The target is a subunit of NADH-quinone oxidoreductase, the enzyme also known as respiratory complex I. The site spans the face of several strands, a neighboring helical patch, and long loops that mix prolines, aromatics and charged residues.

Target sequence: MTREEVLCDLRKKFKDDIIEVLDKSPKRVYIEIKPESIIQVASYIFKDLKARFNTASGVDTRYHMEILYHFLIEDINLLISLRVKLQKPKLEIDSLSTIFEGANWIEREIHEILGINFKGHPDLRRLLLPDDWPDGVYPLRRDYKEWDKNAIRDRGV

The binder starts as this helical, 92-residue minibinder: GKLEEARKKFEEAIEEMREKADSEELEEALDELEETLEELLELVDEDDEYVIRALLFMAPWMRKMSPKQRLKLARFFWAALRNLAVYYYYRQ

The predicted pose of the binder on its target:
């Protein structure tokens, strides 16, 4: 399939799941989708379009959490960046680790950084922060300044 | 870019912290880490500065942590910077 055929196919197949398509350049397209559609859309891109999963990142904006998932269709050199926006305070989305193993570690990382709950993930145990870090305290959220600073002082000094 | 270069310097500091538990060399590694974070404040967008400021707030506590706890927190810093660098690289 050509680049244009891929985009036409995605728009047609996922008309009700896609919020916006930003055709950034010949090699880059951003597709914002409803969070509840992540499994359907990501499954199609990964399995049917045979894209490679590159990575993901999360960001805390003032009004929502945002996750970007980056897939490369190597045959046509097209990077598809799926964007989901999670409305605060309900920060959950289905885990892509149920589709492919490559999502496992990066979802754990994003979970620990931002507190996003990846539903169905087999192992969201704490990876990076010390084991006695307070539950529910995510130092890289925008509300960090409300964090209890004394919790760090109690960590084995 | 410059964010990726700073991230690589940070990775080197983490390796030195792992290899050099000696208190004198540890202080130098921690000072360099804080300096790198301060440089990153000028490289990130204003809306993302809070990330770096949170890391700067946490960094002094590494001096009072055990070597194992310190290394875990340093890896958390690495992951946070990785997340931001990936976001910038793909965000355009």
């Amino acid at each position: 399939m050509t680049r244009e055929e891929v985009l036409c196919d995605l728009r047609k197949k996922f008309k009700d799941d896609i919020i916006e398509v930003l055709d950034k350049s010949p090699k880059r397209v951003y597709i914002e989708i409803k969070p509840e559609s992540i499994i359907q859309v990501a499954s199609y891109i990964f399995k049917d379009l045979k894209a490679r999963f590159n990575t993901a990142s999360g960001v805390d904006t003032r009004y929502h959490m945002e996750i970007l998932y980056h897939f490369l269709i190597e045959d046509i050199n097209l990077l598809i960046s799926l964007r989901v926006k999670l409305q605060k305070p309900k920060l959950e989305i289905d885990s892509l680790s149920t589709i492919f193993e490559g999502a496992n570690w990066i979802e754990r990382e994003i979970h620990e950084i931002l507190g996003i709950n990846f539903k169905g993930h087999p192992d969201l145990r704490r990876l990076l922060l010390p084991d006695d870090w307070p539950d529910g305290v995510y130092p890289l959220r925008r509300d960090y300044k409300e964090w209890d600073k004394n919790a760090i002082r109690d960590r084995g000094v | 870019g410059k964010l990726e270069e700073a991230r690589k310097k940070f990775e080197e500091a983490i390796e030195e912290m792992r290899e050099k538990a000696d208190s004198e060399e540890l202080e130098e590694a921690l000072d360099e880490l804080e300096e790198t974070l301060e440089e990153l404040l000028e490289l990130v967008d204003e809306d993302d500065e809070y990330v770096i400021r949170a890391l700067l707030f946490m960094a002094p506590w590494m001096r009072k942590m055990s070597p194992k706890q310190r290394l875990k927190l340093a890896r958390f810093f690495w992951a946070a910077l990785r997340n931001l660098a990936v976001y910038y690289y793909y965000r355009q």

All structures and outcomes here are computed rather than measured, so even a plausible binding effect is only a prediction. Each variant is made from the current lead, initially the starting design, and compared with it. Mutations are always in the binder.

With Trp61Tyr, Val86Thr and Tyr90Phe, the interface is predicted to be less stable, so the starting design stays. On binder helix 3, Tyr61 keeps the target's Ile152 and adds Trp147 and Lys149. On helix 4, Thr86 meets target Ser57 as valine did. Phe90 stays against the target's His70 and Leu79 but leaves Thr55, which also loses its hydrogen bond from binder Arg82. The loosening around Thr55 may matter, but no single mutation can be blamed.

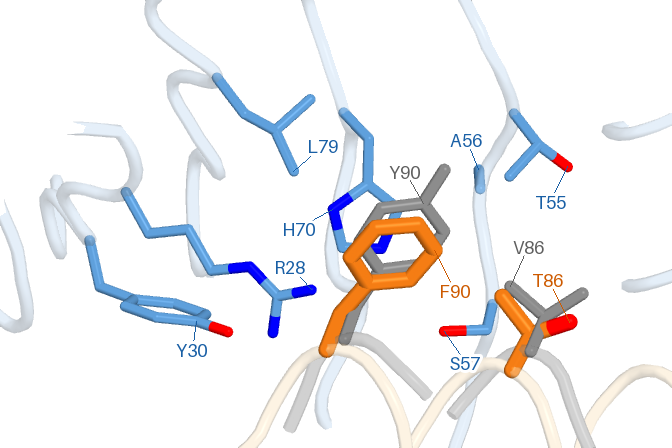
Tyr90Phe and Val86Thr, with old side chains in gray and new ones in orange, beside target Thr55, Ser57, His70 and Leu79 in blue. Each close-up shows one of several predicted models, with close polar atoms joined by dashes; the description keeps to bonds found in a majority of the models.

Gln69Thr, Asn83Thr and Tyr87Val seem to hurt predicted binding and are dropped. In the lead, Gln69 has no steady partner, Tyr87 lies against the target's Val59 and Leu68, and Asn83 sits by its Ser57 and Ile113 while hydrogen bonding to the Gly58 backbone. The variant cannot be placed reliably, so it is only an inference that shorter, beta-branched side chains fail to reach these strands.

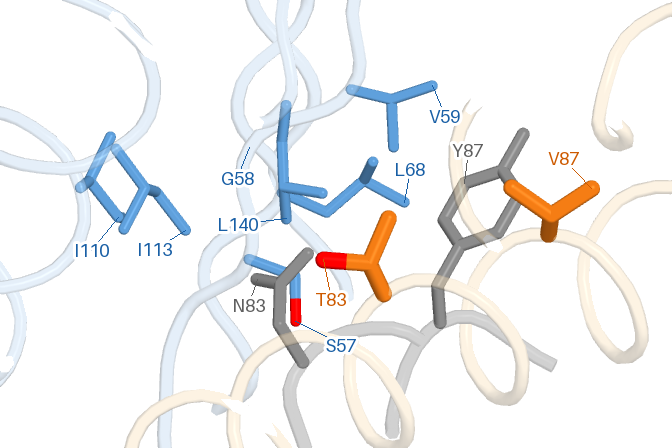
Asn83Thr and Tyr87Val near target Ser57, Gly58, Val59 and Leu68.

When you put in Lys64Met, Gln69Asn and Phe76Ile, expected affinity falls sharply, and the lead stands. Lys64 originally touches target Val157, while Phe76 nestles among the target's Glu112, Ile113, Leu128, Leu129, Pro139 and Leu140. No dependable binding mode emerges afterward. Isoleucine may fill that largely greasy pocket less well than a flat ring, though its effect is not isolated.

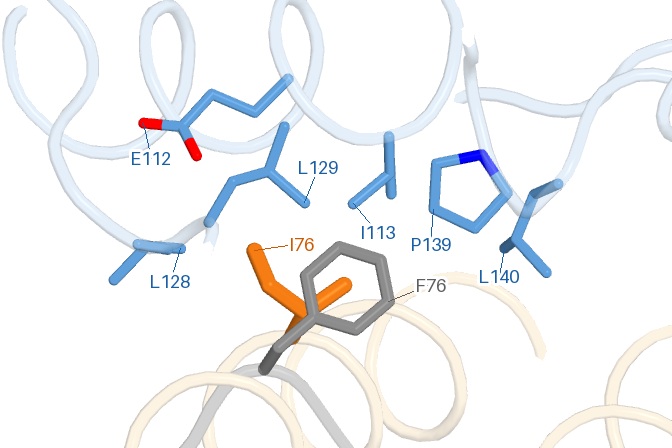
Phe76Ile among target Glu112, Ile113, Leu128, Leu129, Pro139 and Leu140.

The modelled interface after Phe57Tyr, Met58Trp and Leu73Ile is far less stable, so none is kept. All face the target's long loop: Phe57 against Trp147, Met58 among Trp133, Pro139 and Trp147, and Leu73 just grazing Leu128 and Leu129. A bulky tryptophan at binder position 58 might crowd the loop, but the new complex is too uncertain to check.

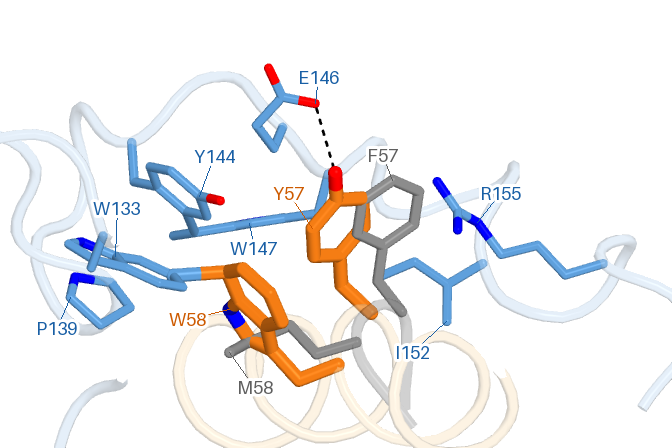
Phe57Tyr and Met58Trp beside target Trp133, Pro139, Tyr144 and Trp147.

Tyr50Arg, Phe76Ile and Tyr87His look very damaging to predicted binding and are discarded. They replace the rings that rest on target Arg141 and Arg142, in the Ile113 pocket, and over Val59 and Leu68, respectively. With no trustworthy placement, the suspects are a positive charge introduced beside target arginines and, again, the loss of Phe76.

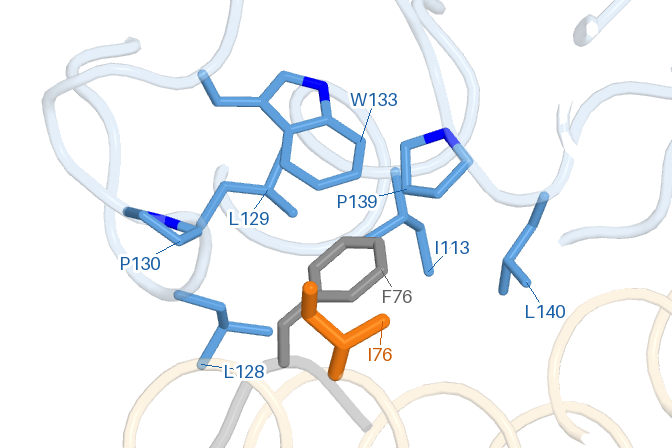
Phe76Ile with target Ile113, Leu128, Leu129, Trp133 and Pro139.

Put in Ala54Leu, Phe76Tyr and Arg82Tyr, and computed affinity falls, leaving the lead unchanged. The binder docks differently. Leu54 makes fuller contact with target Leu140 than alanine did, but Tyr76 leaves the loop side of its pocket to lie against target Ser57, Ile106, Glu109 and Ile113. Position 82 trades its salt bridge to target Glu109 and hydrogen bond to Thr55 for hydrogen bonds to Arg28 and Tyr30. These new contacts apparently do not compensate for the old arrangement.

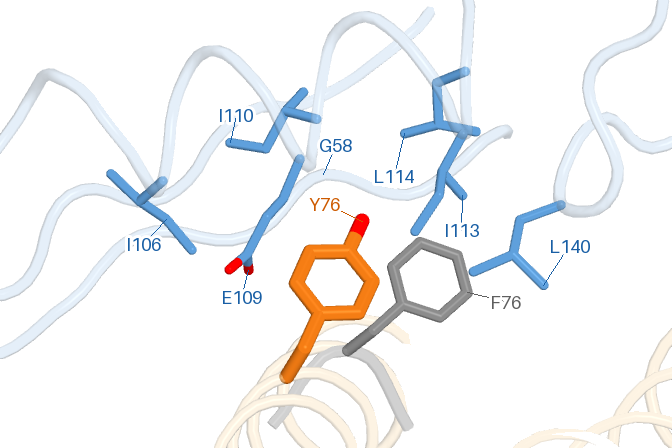
Phe76Tyr, with the old binder laid onto the new pose, near target Ile106, Glu109 and Ile113.

After Asp47Glu, Arg75Tyr and Tyr87Lys, the interface is predicted to be about as stable as before, and the lead is retained. Binder residue 47 bonds to target Arg142 through its backbone, which either acid can do, and residue 75 only brushes target Leu128 either way. Lys87 keeps target Val59, probably using its hydrocarbon stem, but loses Leu68. Binder Met65 picks up target Pro130.

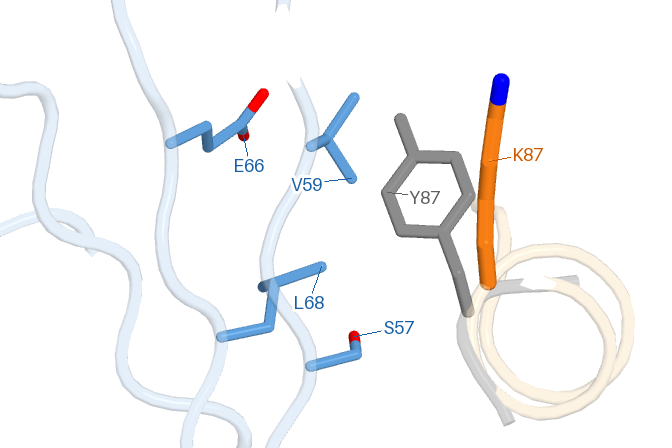
Tyr87Lys beside target Val59, Glu66 and Leu68.

Asp47Glu, Arg82Met and Val86Thr appear to hurt modelled binding and are not carried forward. There is no reliable pose from which to read new contacts. Still, methionine cannot reproduce arginine's salt bridge to target Glu109, which makes it a likelier cause than the conservative swaps facing target Arg142 and Ser57.

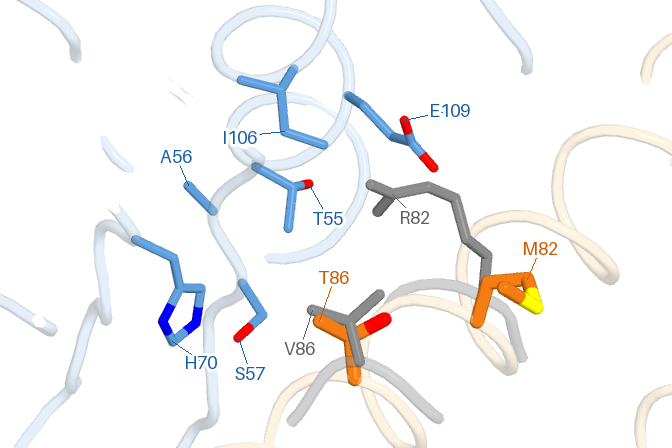
Val86Thr and Arg82Met near target Thr55, Ser57 and Glu109.

With Phe57Asp alone, predicted affinity drops, so phenylalanine stays. Its ring lies against target Trp147, whereas the aspartate scarcely reaches Tyr144. Binder Arg82 also loses its hydrogen bond to target Thr55. A small, charged side chain seems poorly suited to this aromatic stretch of loop.

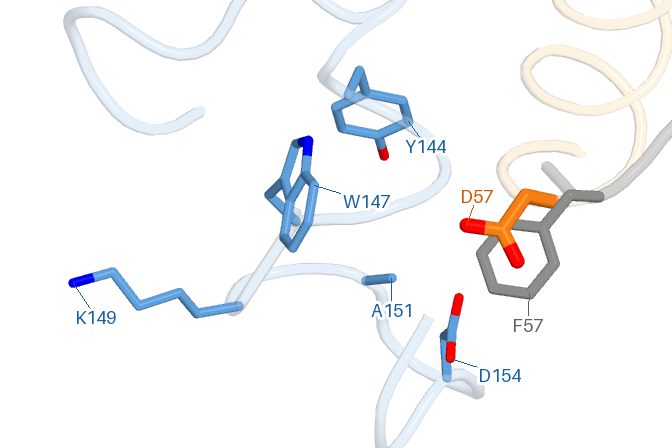
Phe57Asp beside target Tyr144, Trp147 and Lys149.

The interface with Trp61Val, Gln69Asn and Lys72Arg is computed to be less stable, and the lead holds. Asn69 gains target Pro130, and Arg72 keeps the salt bridge to target Asp131 while adding Pro130 and a bond to the Leu129 backbone. However, Val61 loses target Ile152, and the binder shifts, separating its Phe57, Lys64 and Arg82 from target Trp147, Val157 and Thr55, respectively. The local gains seem to be outweighed by losses elsewhere.

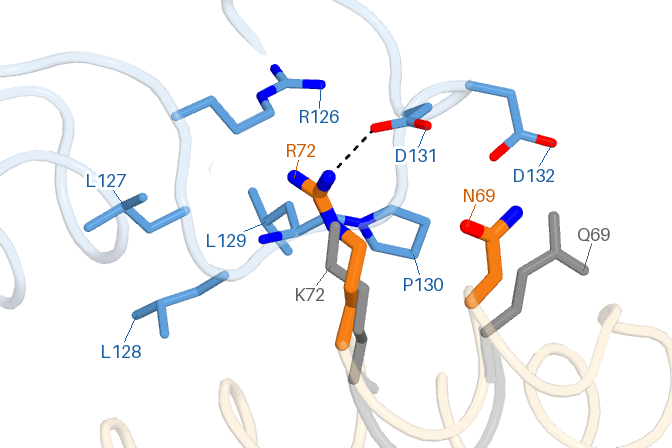
Lys72Arg and Gln69Asn along target Leu129, Pro130 and Asp131.

Tyr50Asp, Ala54Ile and Met58Phe seem to help predicted binding, and this variant becomes the current lead. Ile54 rests on target Leu140, which alanine only skimmed. Yet Asp50 makes just glancing contacts, and Phe58 has no steady partner in place of methionine's. Elsewhere, binder Glu49 gains a salt bridge to target Arg142, and Met65 and Lys72 reach target Pro130, while binder Asp47, Val51 and Phe57 lose contacts. This mixed exchange does not clearly explain the gain.

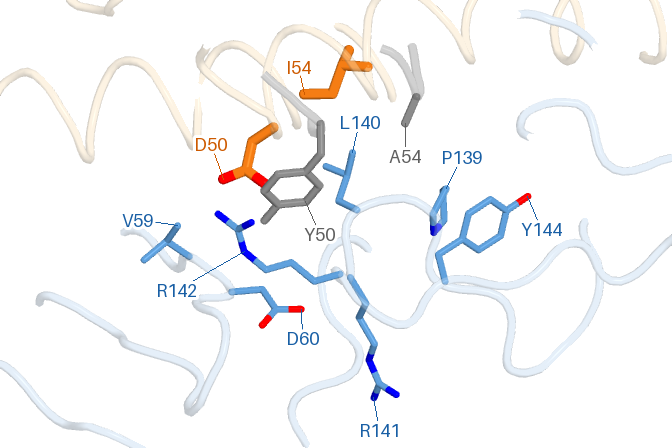
Tyr50Asp and Ala54Ile near target Val59, Asp60, Leu140 and Arg142.

When you put Asp50Tyr into that lead, expected affinity rises, and the restored tyrosine is carried forward. Where aspartate hardly made contact, the ring lies against target Val59, Leu140 and Arg142, with hydrogen bonds to the backbones of Asp60 and Leu140. The binder shifts, bringing its Phe57, Phe58 and Met65 onto target Trp133, Pro139 and Asp132, respectively, at the cost of the Glu49 salt bridge. Tyrosine probably suits this spot because it offers both a broad surface and a polar tip.

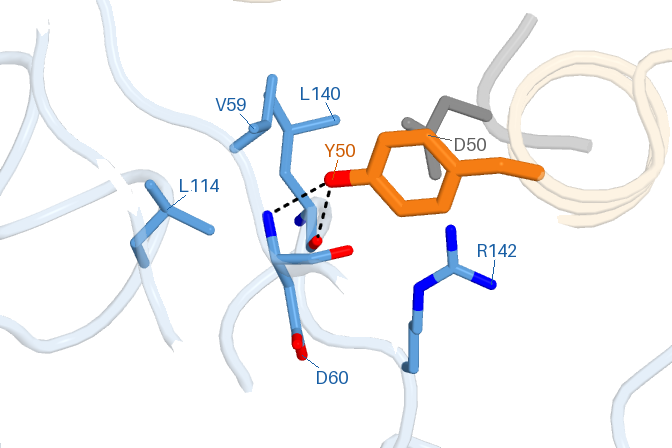
Asp50Tyr among target Val59, Asp60, Leu140 and Arg142.

After Glu49Arg, the predicted interface is far less stable, so glutamate stays. Glu49 has no steady target contact in the current lead and the variant has no convincing placement, so contacts do not explain this. Since Glu49 paired with target Arg142 in the previous lead, charge repulsion is a reasonable guess.

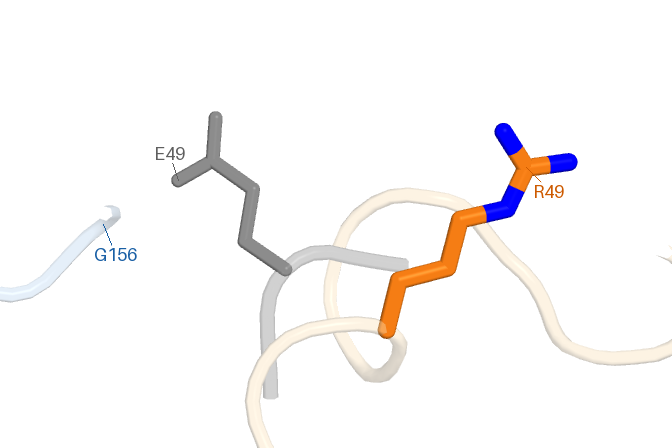
Glu49Arg, with the variant laid onto the earlier design's pose, near target Gly156.

Val86Thr by itself looks neutral for predicted binding, and the lead keeps valine. Both side chains sit against target Ser57 and have nearly the same shape, so the hydroxyl seems to matter little. That suggests the earlier setbacks containing Val86Thr owe more to its companions, although those were built on a different lead.

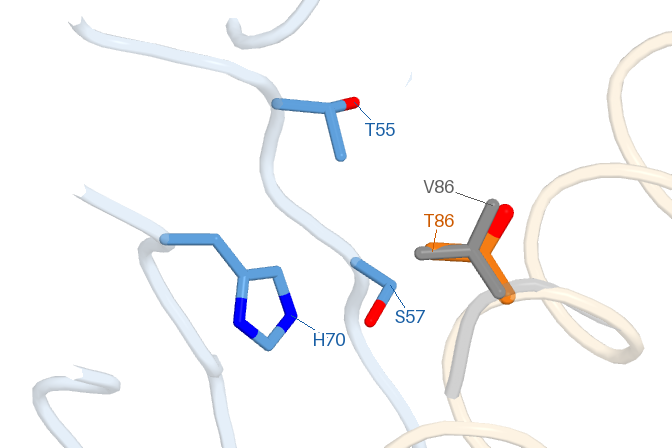
Val86Thr beside target Thr55, Ser57 and His70.

Introduce Gln69Arg, Phe76Asn and Phe77Arg, and modelled affinity falls, so all are dropped. In the current lead, Gln69 hydrogen bonds to target Asp131, Phe76 fills the Ile113 pocket, and Phe77 leans on target Trp133. None of the replacements holds a steady contact. The binder shifts, and its Phe57, Trp61 and Met65 lose loop contacts too. Putting polar groups against this hydrophobic surface probably contributes.

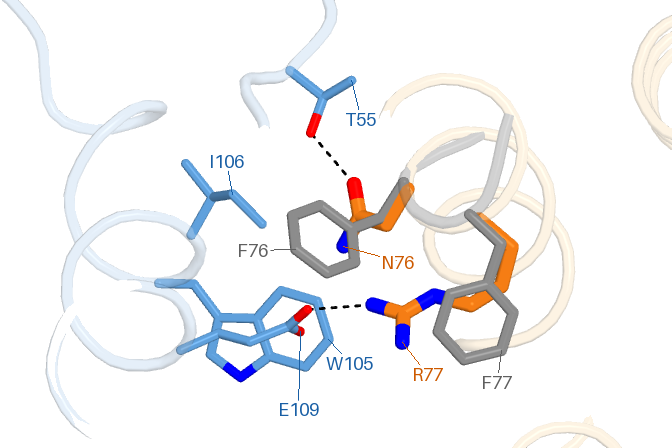
Phe76Asn and Phe77Arg, with the old binder laid onto the new pose, near target Trp105, Ile106 and Glu109.

With Lys2Glu, Ile54Ala and Tyr90Phe, the interface is predicted to be more stable, making this the current lead. Binder position 2, on helix 1, has no steady target contact either way, and the restored Ala54 only grazes target Leu140. Phe90 keeps tyrosine's contacts with target Arg28, His70 and Leu79, plus its backbone hydrogen bond to Tyr30, so the hydroxyl looks dispensable. Binder Met65 leaves target Asp132, and Gln69 loses a hydrogen bond to Asp131 while keeping the bond to its backbone. The contacts do not explain the improvement, and no mutation can take sole credit.

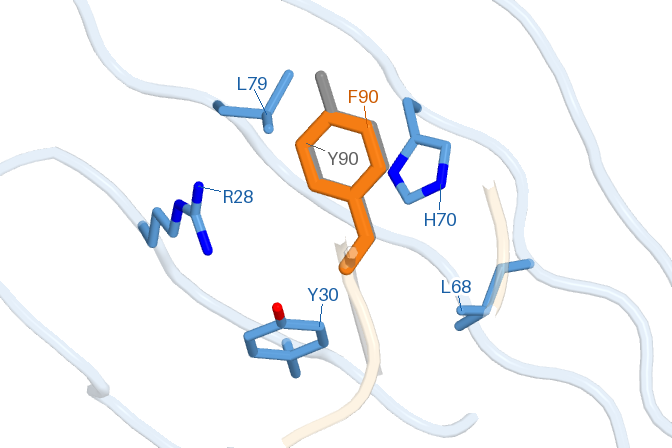
Tyr90Phe among target Arg28, Tyr30, His70 and Leu79.

Phe57His, Phe76His and Tyr88Phe seem to weaken computed binding and are left out. His57 hydrogen bonds to target Tyr144 and reaches Trp147 but gives up Trp133 and Pro139. His76 keeps the same pocket neighbors, and residue 88 has no steady partner before or after. Binder Lys72 and Ala80 lose their hold on target Leu129 and Ile113, respectively. Histidine may be too small and polar for these spots, even where the neighbors are unchanged.

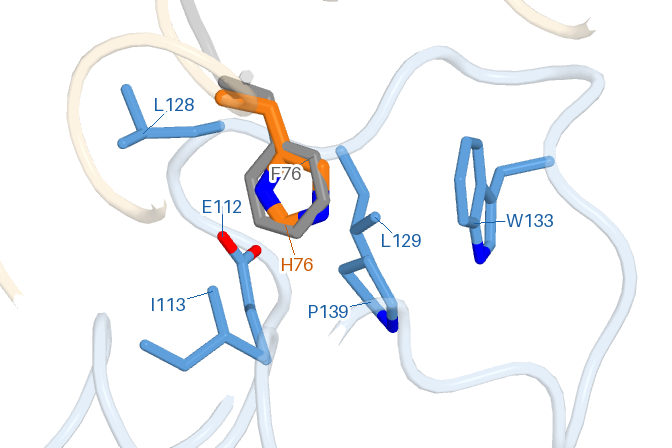
Phe76His among target Glu112, Ile113, Leu128, Leu129 and Pro139.

When you make Gln69Asn alone, predicted affinity falls steeply, and glutamine stays. Asn69 still touches target Pro130 but loses Asp131, including the hydrogen bond to its backbone. A new contact between binder Tyr89 and target Arg28 does not make up for it. The amide is the same but the side chain is one methylene shorter, so reach is the likely issue in this pose.

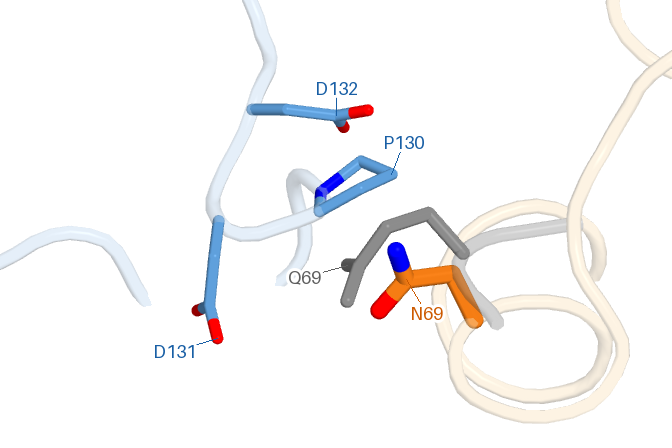
Gln69Asn beside target Pro130, Asp131 and Asp132.

The best design overall is the lead produced by Lys2Glu, Ile54Ala and Tyr90Phe: GELEEARKKFEEAIEEMREKADSEELEEALDELEETLEELLELVDEDDEYVIRALLFFAPWMRKMSPKQRLKLARFFWAALRNLAVYYYFRQ

Because positions 50 and 54 return to their original residues, it differs from the start only by Lys2Glu, Met58Phe and Tyr90Phe. It is predicted to bind far better than the start, and its interface is modelled with confidence.

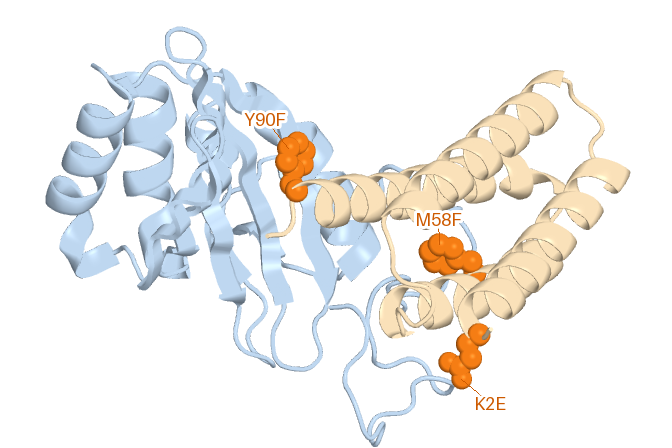
The whole final complex, with the target in pale blue, the binder in pale orange, and the side chains changed by Lys2Glu, Met58Phe and Tyr90Phe as orange spheres.

For this target, the predictions favor a helix that runs from the loop to the strands, with binder Phe76 in the pocket formed by target Ile113, Leu128, Leu129 and Pro139. Every variant replacing that phenylalanine fares worse, though always alongside other mutations. At the loop end, they favor binder Gln69, long enough to reach the target's Asp131 backbone, with Lys72 supplying a salt bridge to the same residue. Toward the strands, the favored design pairs Arg82 with target Glu109, bonds Asn83 to the target's Gly58 backbone, and lays Phe90 against target His70 and Leu79. Binder position 86 accepts valine or threonine, and position 87 appears to tolerate lysine in place of tyrosine.

On helix 3, the predictions favor Tyr50, bridging the backbones of target Asp60 and Leu140, and hydrophobic rings at 57, 58 and 61 around target Trp133, Pro134 and Pro139. The clearest things to avoid, each supported by a single-mutation comparison, are arginine at binder position 49, aspartate at 50 or 57, and the shorter amide at 69. More tentatively, the predictions disfavor removing the charge at 82 or putting polar or beta-branched residues at 76.